Scientist: The starting design is a nanobody against bacterial large ribosomal subunit protein bL21.

The target is: MYAVVETGGKQYRVQEGDSLVVERLDAPADGEVALERVLLVADGETCKVGTPVVDGARVVARVEKHLRGPKVTVFTYKAKKNQHRKLGHRQELTRLRIEKIEG

The nanobody is: EVQLVESGGGVVQPGGSLRLSCAASGFTFRDYGMYWYRQAAGIERELIASISTYGNTNYVDSVKGRFTISRDNSENTMYLQMNSLRAEDTGLYYCAASPLYSVRTGRGSSYWGQGTLVTVSS

Backbone model:
């Protein structure tokens, strides 16, 4: 059994027990999270395809940790002072454990 | 008004047992994940055990095999059975509740109890 979920503008194919990294969510550590935009649920012989979402479907996950991605350089320009500087930036992320596919 | 009230704390010798309770009111208990945190003096509050709305449990390594979290949705109460207690288990134990966080809406706030003191000393 698997589902396709959409969060943060990205789609993920998930099964129960999977680990998934998404854009930072404001849920606490070990908190339960609902991923409600389910585009597809496949369960052996059956497949429910959303239009665009599968009604009544959701994926329940648990927050394992919040983390930051690799550091990248961001280029900025300050017009009044005509200066360049670069800043380090790291994407805020959340790692989830998929616990239950409902739908 | 949301309330979380911890009880069952006390003084116990090393190797002893205690059972903590967290009585909840003011929200639909079965829709909330429940959590035990502990805080030793001068240290940040740490999550030690959790139980989901579906009954899935998780523990920090230092309490695995010694502590058991459970919930009774009919009594709106969460429990922590603490066995084989050690001096390092001494601290304030807090109950917390958090609803299912909806990614679609971005909503889900945590509630906190005031804590119950556990002292493990000979």
């Amino acid at each position: 059994m698997y589902a396709v979920v959409e969060t943060g503008g990205k789609q993920y194919r998930v099964q129960e027990g999977d680990s998934l990294v998404v854009e930072r969510l404001d849920a606490p550590a070990d908190g339960e999270v609902a991923l409600e935009r389910v585009l597809l649920v496949a369960d052996g012989e059956t497949c429910k395809v959303g239009t665009p979402v599968v009604d009544g479907a959701r994926v329940v996950a648990r927050v394992e940790k919040h983390l930051r991605g690799p550091k990248v350089t961001v280029f900025t320009y300050k017009a009044k002072k005509n200066q360049h500087r670069k800043l380090g930036h790291r994407q805020e992320l959340t790692r989830l454990r998929i616990e239950k596919i409902e739908g | 008004e949301v309330q979380l009230v911890e009880s069952g704390g006390g003084v116990v010798q090393p190797g002893g047992s205690l059972r903590l309770s967290c009585a909840a009111s003011g929200f639909t208990f079965r829709d909330y994940g429940m959590y035990w945190y502990r805080q030793a003096a001068g240290i940040e509050r740490e999550l030690i055990a959790s139980i989901s709305t579906y009954g899935n449990t998780n523990y920090v390594d230092s309490v695995k095999g010694r502590f058991t979290i459970s919930r009774d949705n009919s009594e709106n109460t969460m429990y922590l059975q603490m066995n084989s207690l050690r001096a390092e288990d001494t601290g304030l134990y807090y109950c917390a509740a958090s609803p299912l966080y909806s990614v679609r809406t971005g909503r889900g706030s945590s509630y906190w109890g005031q804590g119950t003191l556990v002292t493990v000393s000979s």

How does it sit?

Colleague: Every structure and outcome here is computed, not measured. Numbering runs sequentially along each chain, not by an antibody scheme. In the binder's CDR3, Y101 and V103 pair backbone to backbone with the target strand around E32 and A34, L100 lies against that strand, and S102 and R104 reach target E36. In CDR2, T53 hydrogen-bonds to target E32, Y54 covers target V60 and K100, and S50 and N58 bond to target D30. Binder Y35 and L47 also meet D30.

Scientist: After N58→R, does the binder attach better?

Colleague: No, it is predicted to attach less well. Asparagine's hydrogen bond to target D30 may matter in this setting, but the arginine variant cannot be placed reliably. The start remains the incumbent, our best design so far.

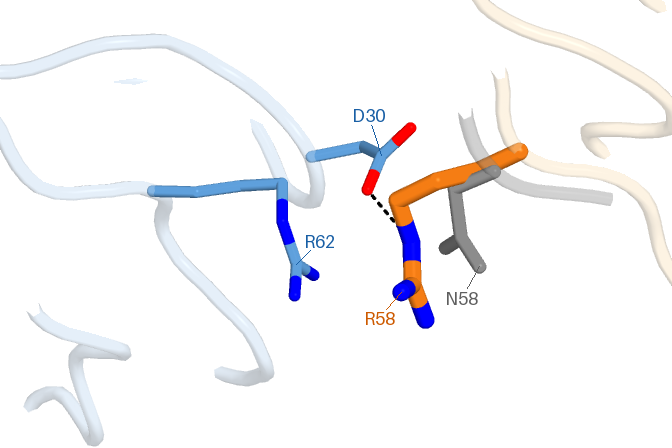
Binder N58→R near target D30 and R62, with the old side chain gray, the new one orange and target residues blue. These views use one predicted model apiece and draw its polar contacts as dashes; the text counts only contacts that most of the models share.

Scientist: If we swap in L100→G, does the hold change?

Colleague: Yes, the modelled hold weakens. Leucine rests on target E32, V33 and A34, and glycine has no side chain to replace it. That is the likely cost, though the new pose is uncertain.

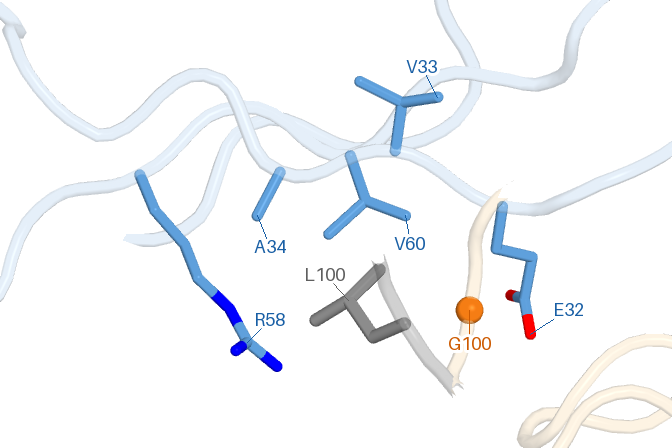
Binder L100→G, laid onto the earlier design's pose, with target E32, V33 and A34.

Scientist: How does N58→W fare against the incumbent?

Colleague: Worse, by prediction, and with no dependable pose. A bulky indole may be a poor substitute for the small amide that bonds to target D30.

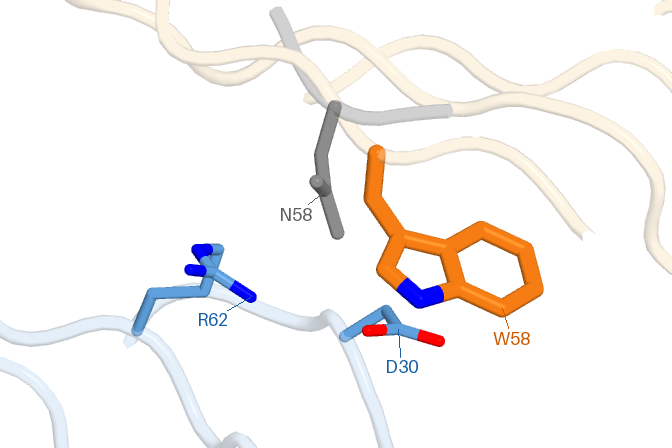
Binder N58→W with target D30 and R62.

Scientist: Your verdict on Y101→W: tighter, looser or the same?

Colleague: Looser, as computed. Tyrosine fits against target L25, D26, A27 and V33 while its backbone bonds to E32 and A34. The larger ring might disturb that pairing, but its placement is unclear.

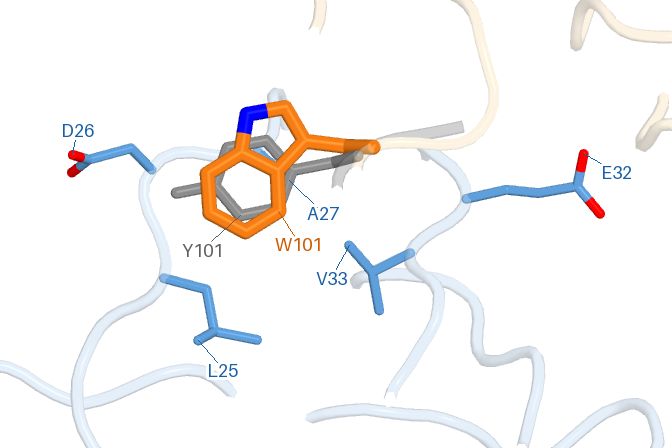
Binder Y101→W with target L25, D26, A27 and V33.

Scientist: Does P99→E make the binder attach better?

Colleague: Yes, predicted attachment improves, and this becomes the incumbent. Both proline and glutamate only graze target E32, and binder S50 and N58 lose their bonds to target D30, so the contacts don't explain the gain. Removing proline's backbone constraint may let CDR3 settle differently.

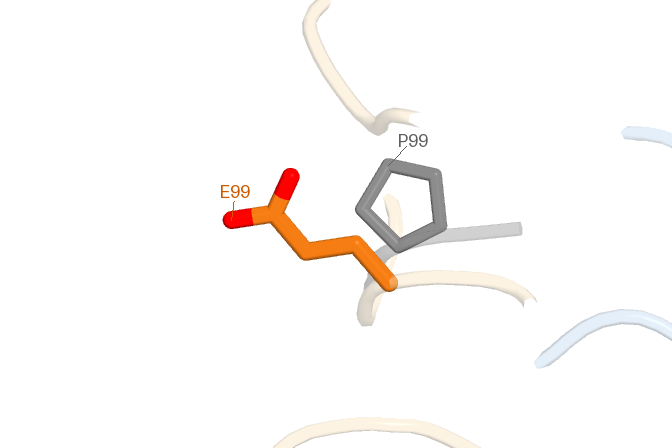
Binder P99→E, with no target residue close enough to draw.

Scientist: With G33→Y swapped in, does it hold any differently?

Colleague: Yes, it is expected to hold far less well. This CDR1 glycine scarcely meets target E32. There may be no room for a ring there, although the variant gives no trustworthy pose to check.

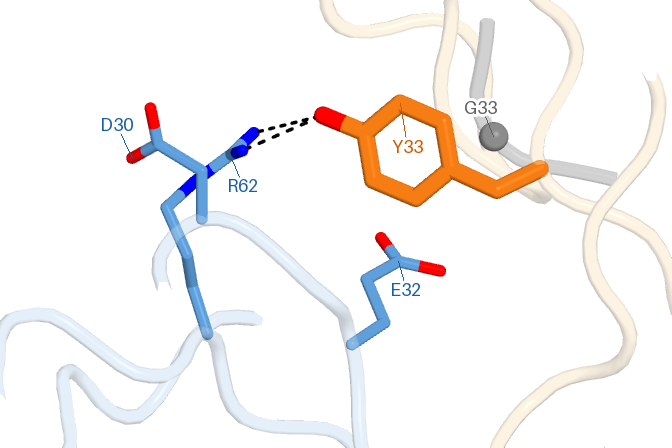
Binder G33→Y with target D30, E32 and R62.

Scientist: How does N58→R fare now, on top of P99→E?

Colleague: Far better in the prediction, and it is carried forward. Before this step, binder N58 has already traded target D30 for a hydrogen bond and packing with target R62. Arginine also lies against R62, bringing like charges together, which hardly explains the gain. Since the same mutation hurts the starting design, its value apparently depends on the setting P99→E creates.

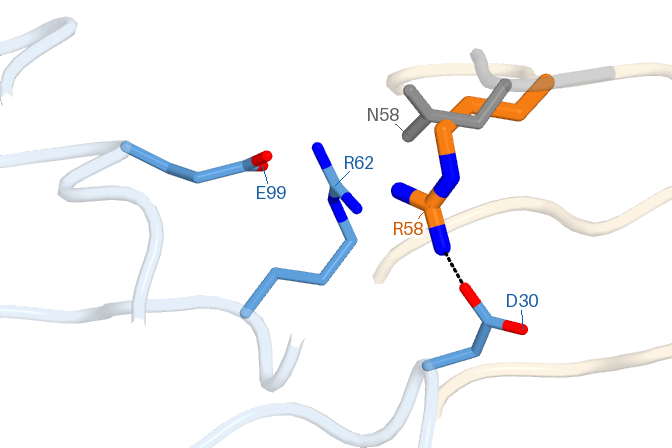
Binder N58→R with target D30, R62 and E99.

Scientist: Is binding tighter, looser or the same with Y54→A?

Colleague: Much looser, as modelled. Tyrosine lies across target V60, K100 and E102 and hydrogen-bonds to E102. Alanine merely brushes target E32 and seems too short to cover that patch.

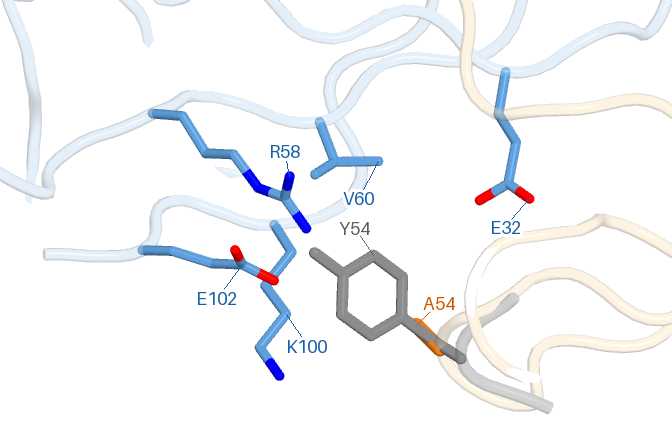
Binder Y54→A with target E32, V60, K100 and E102.

Scientist: Is attachment better after N56→Y?

Colleague: No, it is predicted to be poorer. Either side chain at this CDR2 position makes only glancing contact with target E99, so the contacts leave the loss unexplained.

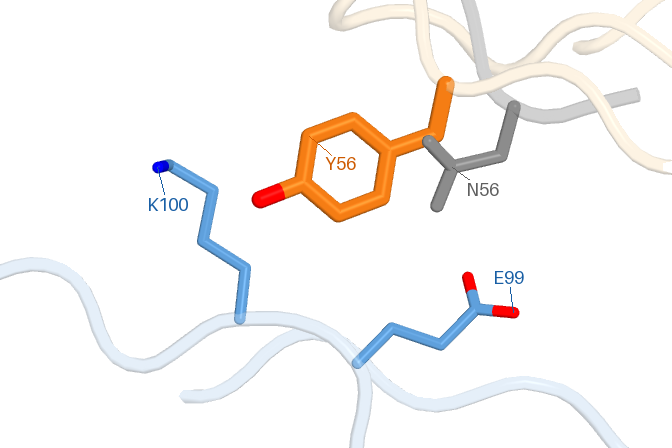
Binder N56→Y with target E99 and K100.

Scientist: Does swapping in T53→Q alter the hold?

Colleague: Yes, the computed hold drops sharply. Threonine nestles against target E32, bonding through both backbone and side chain. Glutamine is also polar but may be too long for that geometry; its pose is unresolved.

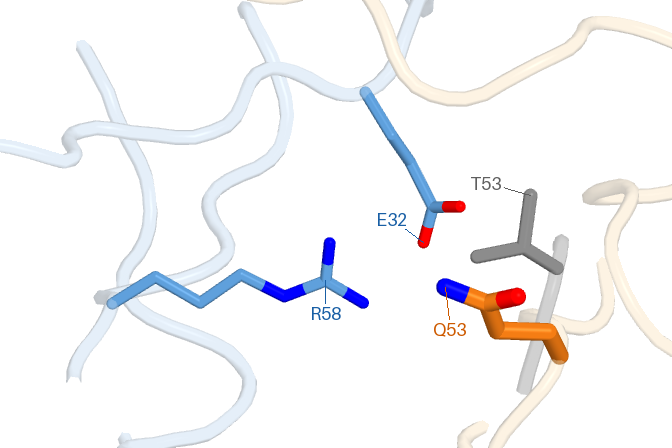
Binder T53→Q with target E32 and R58.

Scientist: How does V103→R compare with the incumbent?

Colleague: It is predicted to fare far worse, with no reliable placement. Valine touches target L25 and L35 while its backbone bonds to A34 and E36. A long, charged side chain probably suits those nonpolar leucines badly.

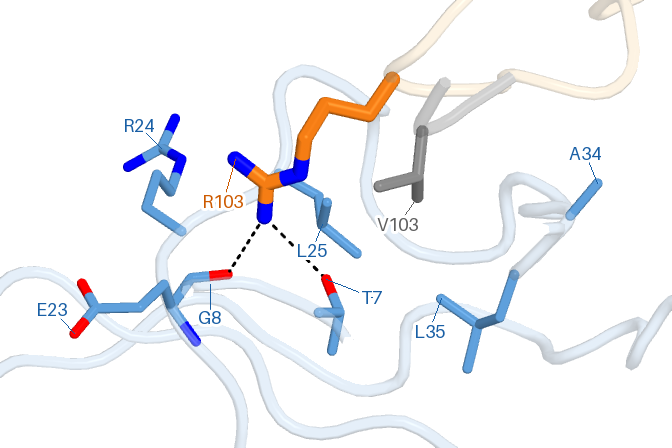
Binder V103→R with target L25, A34 and L35.

Scientist: What is the verdict on L100→Y?

Colleague: Much looser predicted binding. Leucine's fit on target E32, V33 and A34 gives way to an uncertain pose. With glycine also losing earlier, this site seems to want a medium-sized aliphatic side chain.

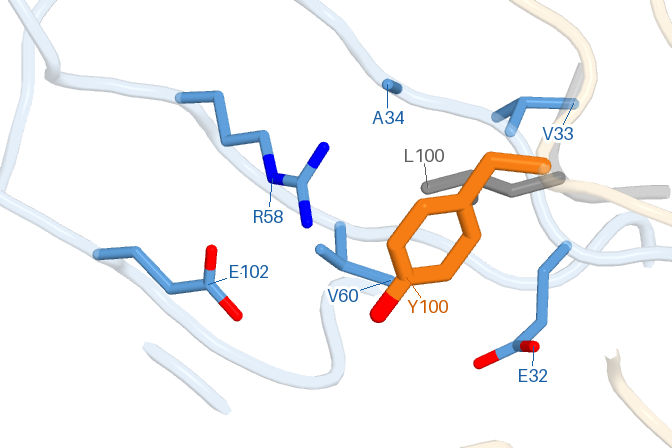
Binder L100→Y with target E32, V33, A34 and V60.

Scientist: After S98→N, does the binder attach better?

Colleague: Yes, it attaches better in the model, and the mutation joins the incumbent. Serine, early in CDR3, only skims target P28 and G31, whereas asparagine rests against P28. Its extra reach plausibly improves the fit to that target loop.

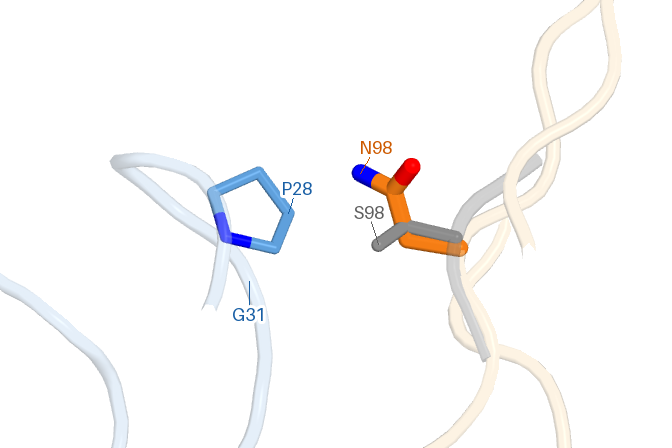
Binder S98→N with target P28 and G31.

Scientist: If we put in G33→H, is the hold different?

Colleague: Yes, it is computed to be far weaker. Unlike glycine, histidine presses against target E32 and hydrogen-bonds to it, and binder L100 gains contact with target V60. But binder Y35 and L47 come away from target D30, breaking Y35's bond to its backbone. As may happen with tyrosine, bulk here seems to displace more useful contacts.

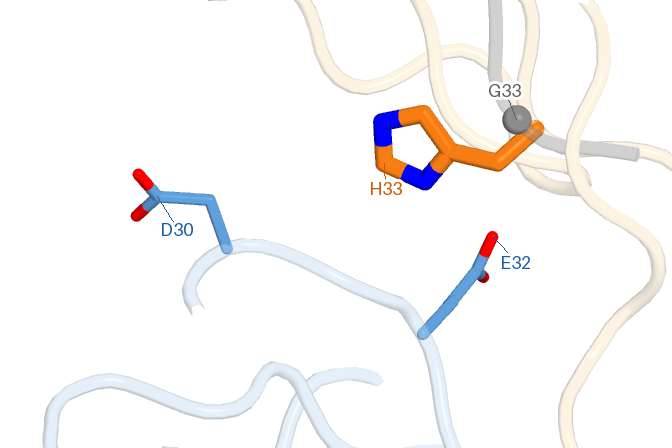
Binder G33→H with target D30 and E32.

Scientist: How does the S110→V variant fare?

Colleague: Worse, by prediction. Both side chains at this CDR3 position hardly reach target P28, but binder N98 loses its packing there. The cost may therefore be indirect.

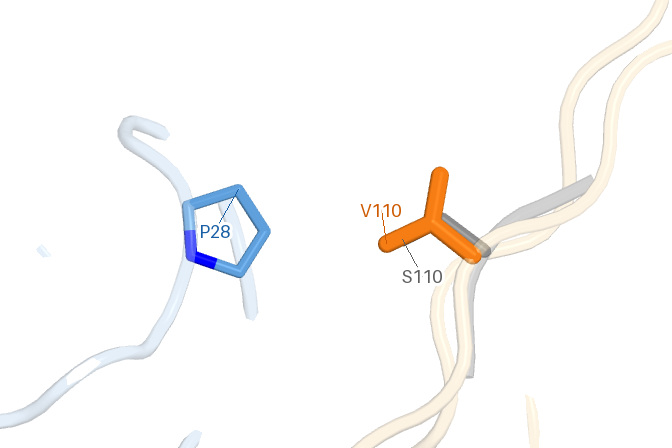
Binder S110→V with target P28.

Scientist: Tighter, looser or the same for Y54→G?

Colleague: Looser in the model. The ring's contact with target V60 and K100 disappears, and glycine only grazes target E32. Binder S52 gains contact with E32, apparently too little to compensate.

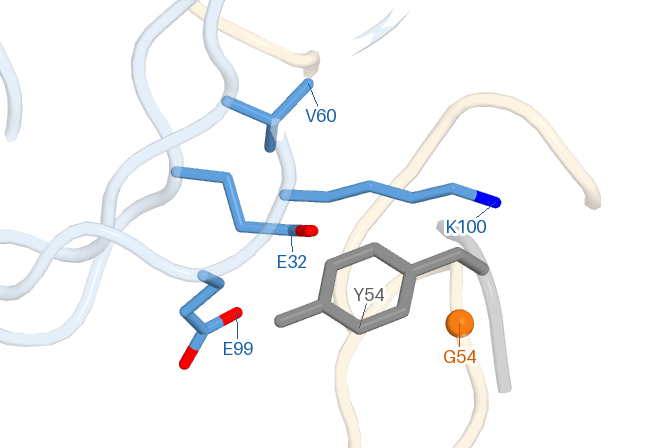
Binder Y54→G with target E32, V60 and K100.

Scientist: Does the binder attach better with V103→H?

Colleague: No, predicted attachment is far poorer, and the pose is doubtful. Like arginine, histidine is larger and more polar than valine. It may fit badly against target L25 and L35 and strain the backbone bonds to A34 and E36.

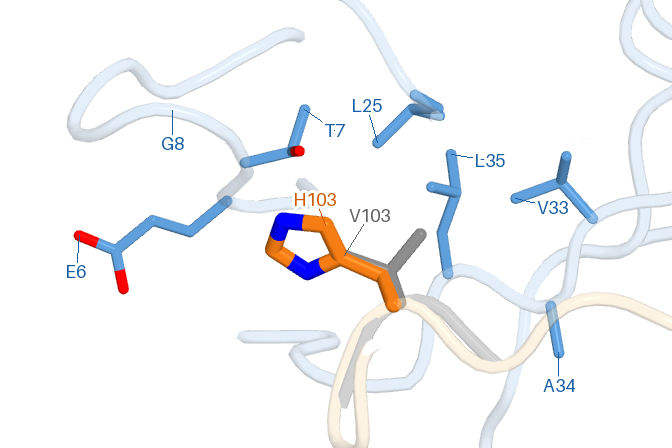
Binder V103→H with target L25, A34 and L35.

Scientist: Which design comes out best overall?

Colleague: The one carrying N58→R/S98→N/P99→E, which is predicted to bind far better than the start and has a confidently modelled interface.

Its sequence is: EVQLVESGGGVVQPGGSLRLSCAASGFTFRDYGMYWYRQAAGIERELIASISTYGNTRYVDSVKGRFTISRDNSENTMYLQMNSLRAEDTGLYYCAANELYSVRTGRGSSYWGQGTLVTVSS

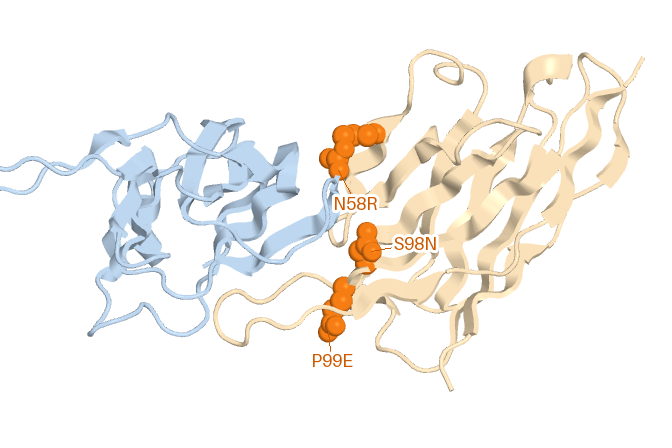
The whole final complex, with the target pale blue, the binder pale orange and the side chains of N58→R/S98→N/P99→E as orange spheres.

Scientist: So what does this target want from a binder?

Colleague: The predictions favor a CDR3 whose backbone bonds along the target from E32 to E36, with closely fitting side chains: leucine at 100, tyrosine at 101 and a compact, nonpolar valine at 103. Binder S102 and R104 add hydrogen bonds to target E36. In CDR2, they favor a short, polar threonine at 53 for target E32 and an aromatic ring at 54 over target V60 and K100, while binder Y35 and L47 stay against target D30.

They also favor asparagine at binder 98, against target P28, and glutamate over proline at binder 99. With that glutamate present, arginine suits binder 58. In the final model it forms a salt bridge with the target's own E99, which may offset the nearby positive charge of target R62.

What they disfavor in the binder is bulk at 33, stripping the side chain from 54 or 100, and the larger replacements tried at 53, 100, 101 and 103. Even at the margins, tyrosine at 56 and valine at 110 weaken predicted binding.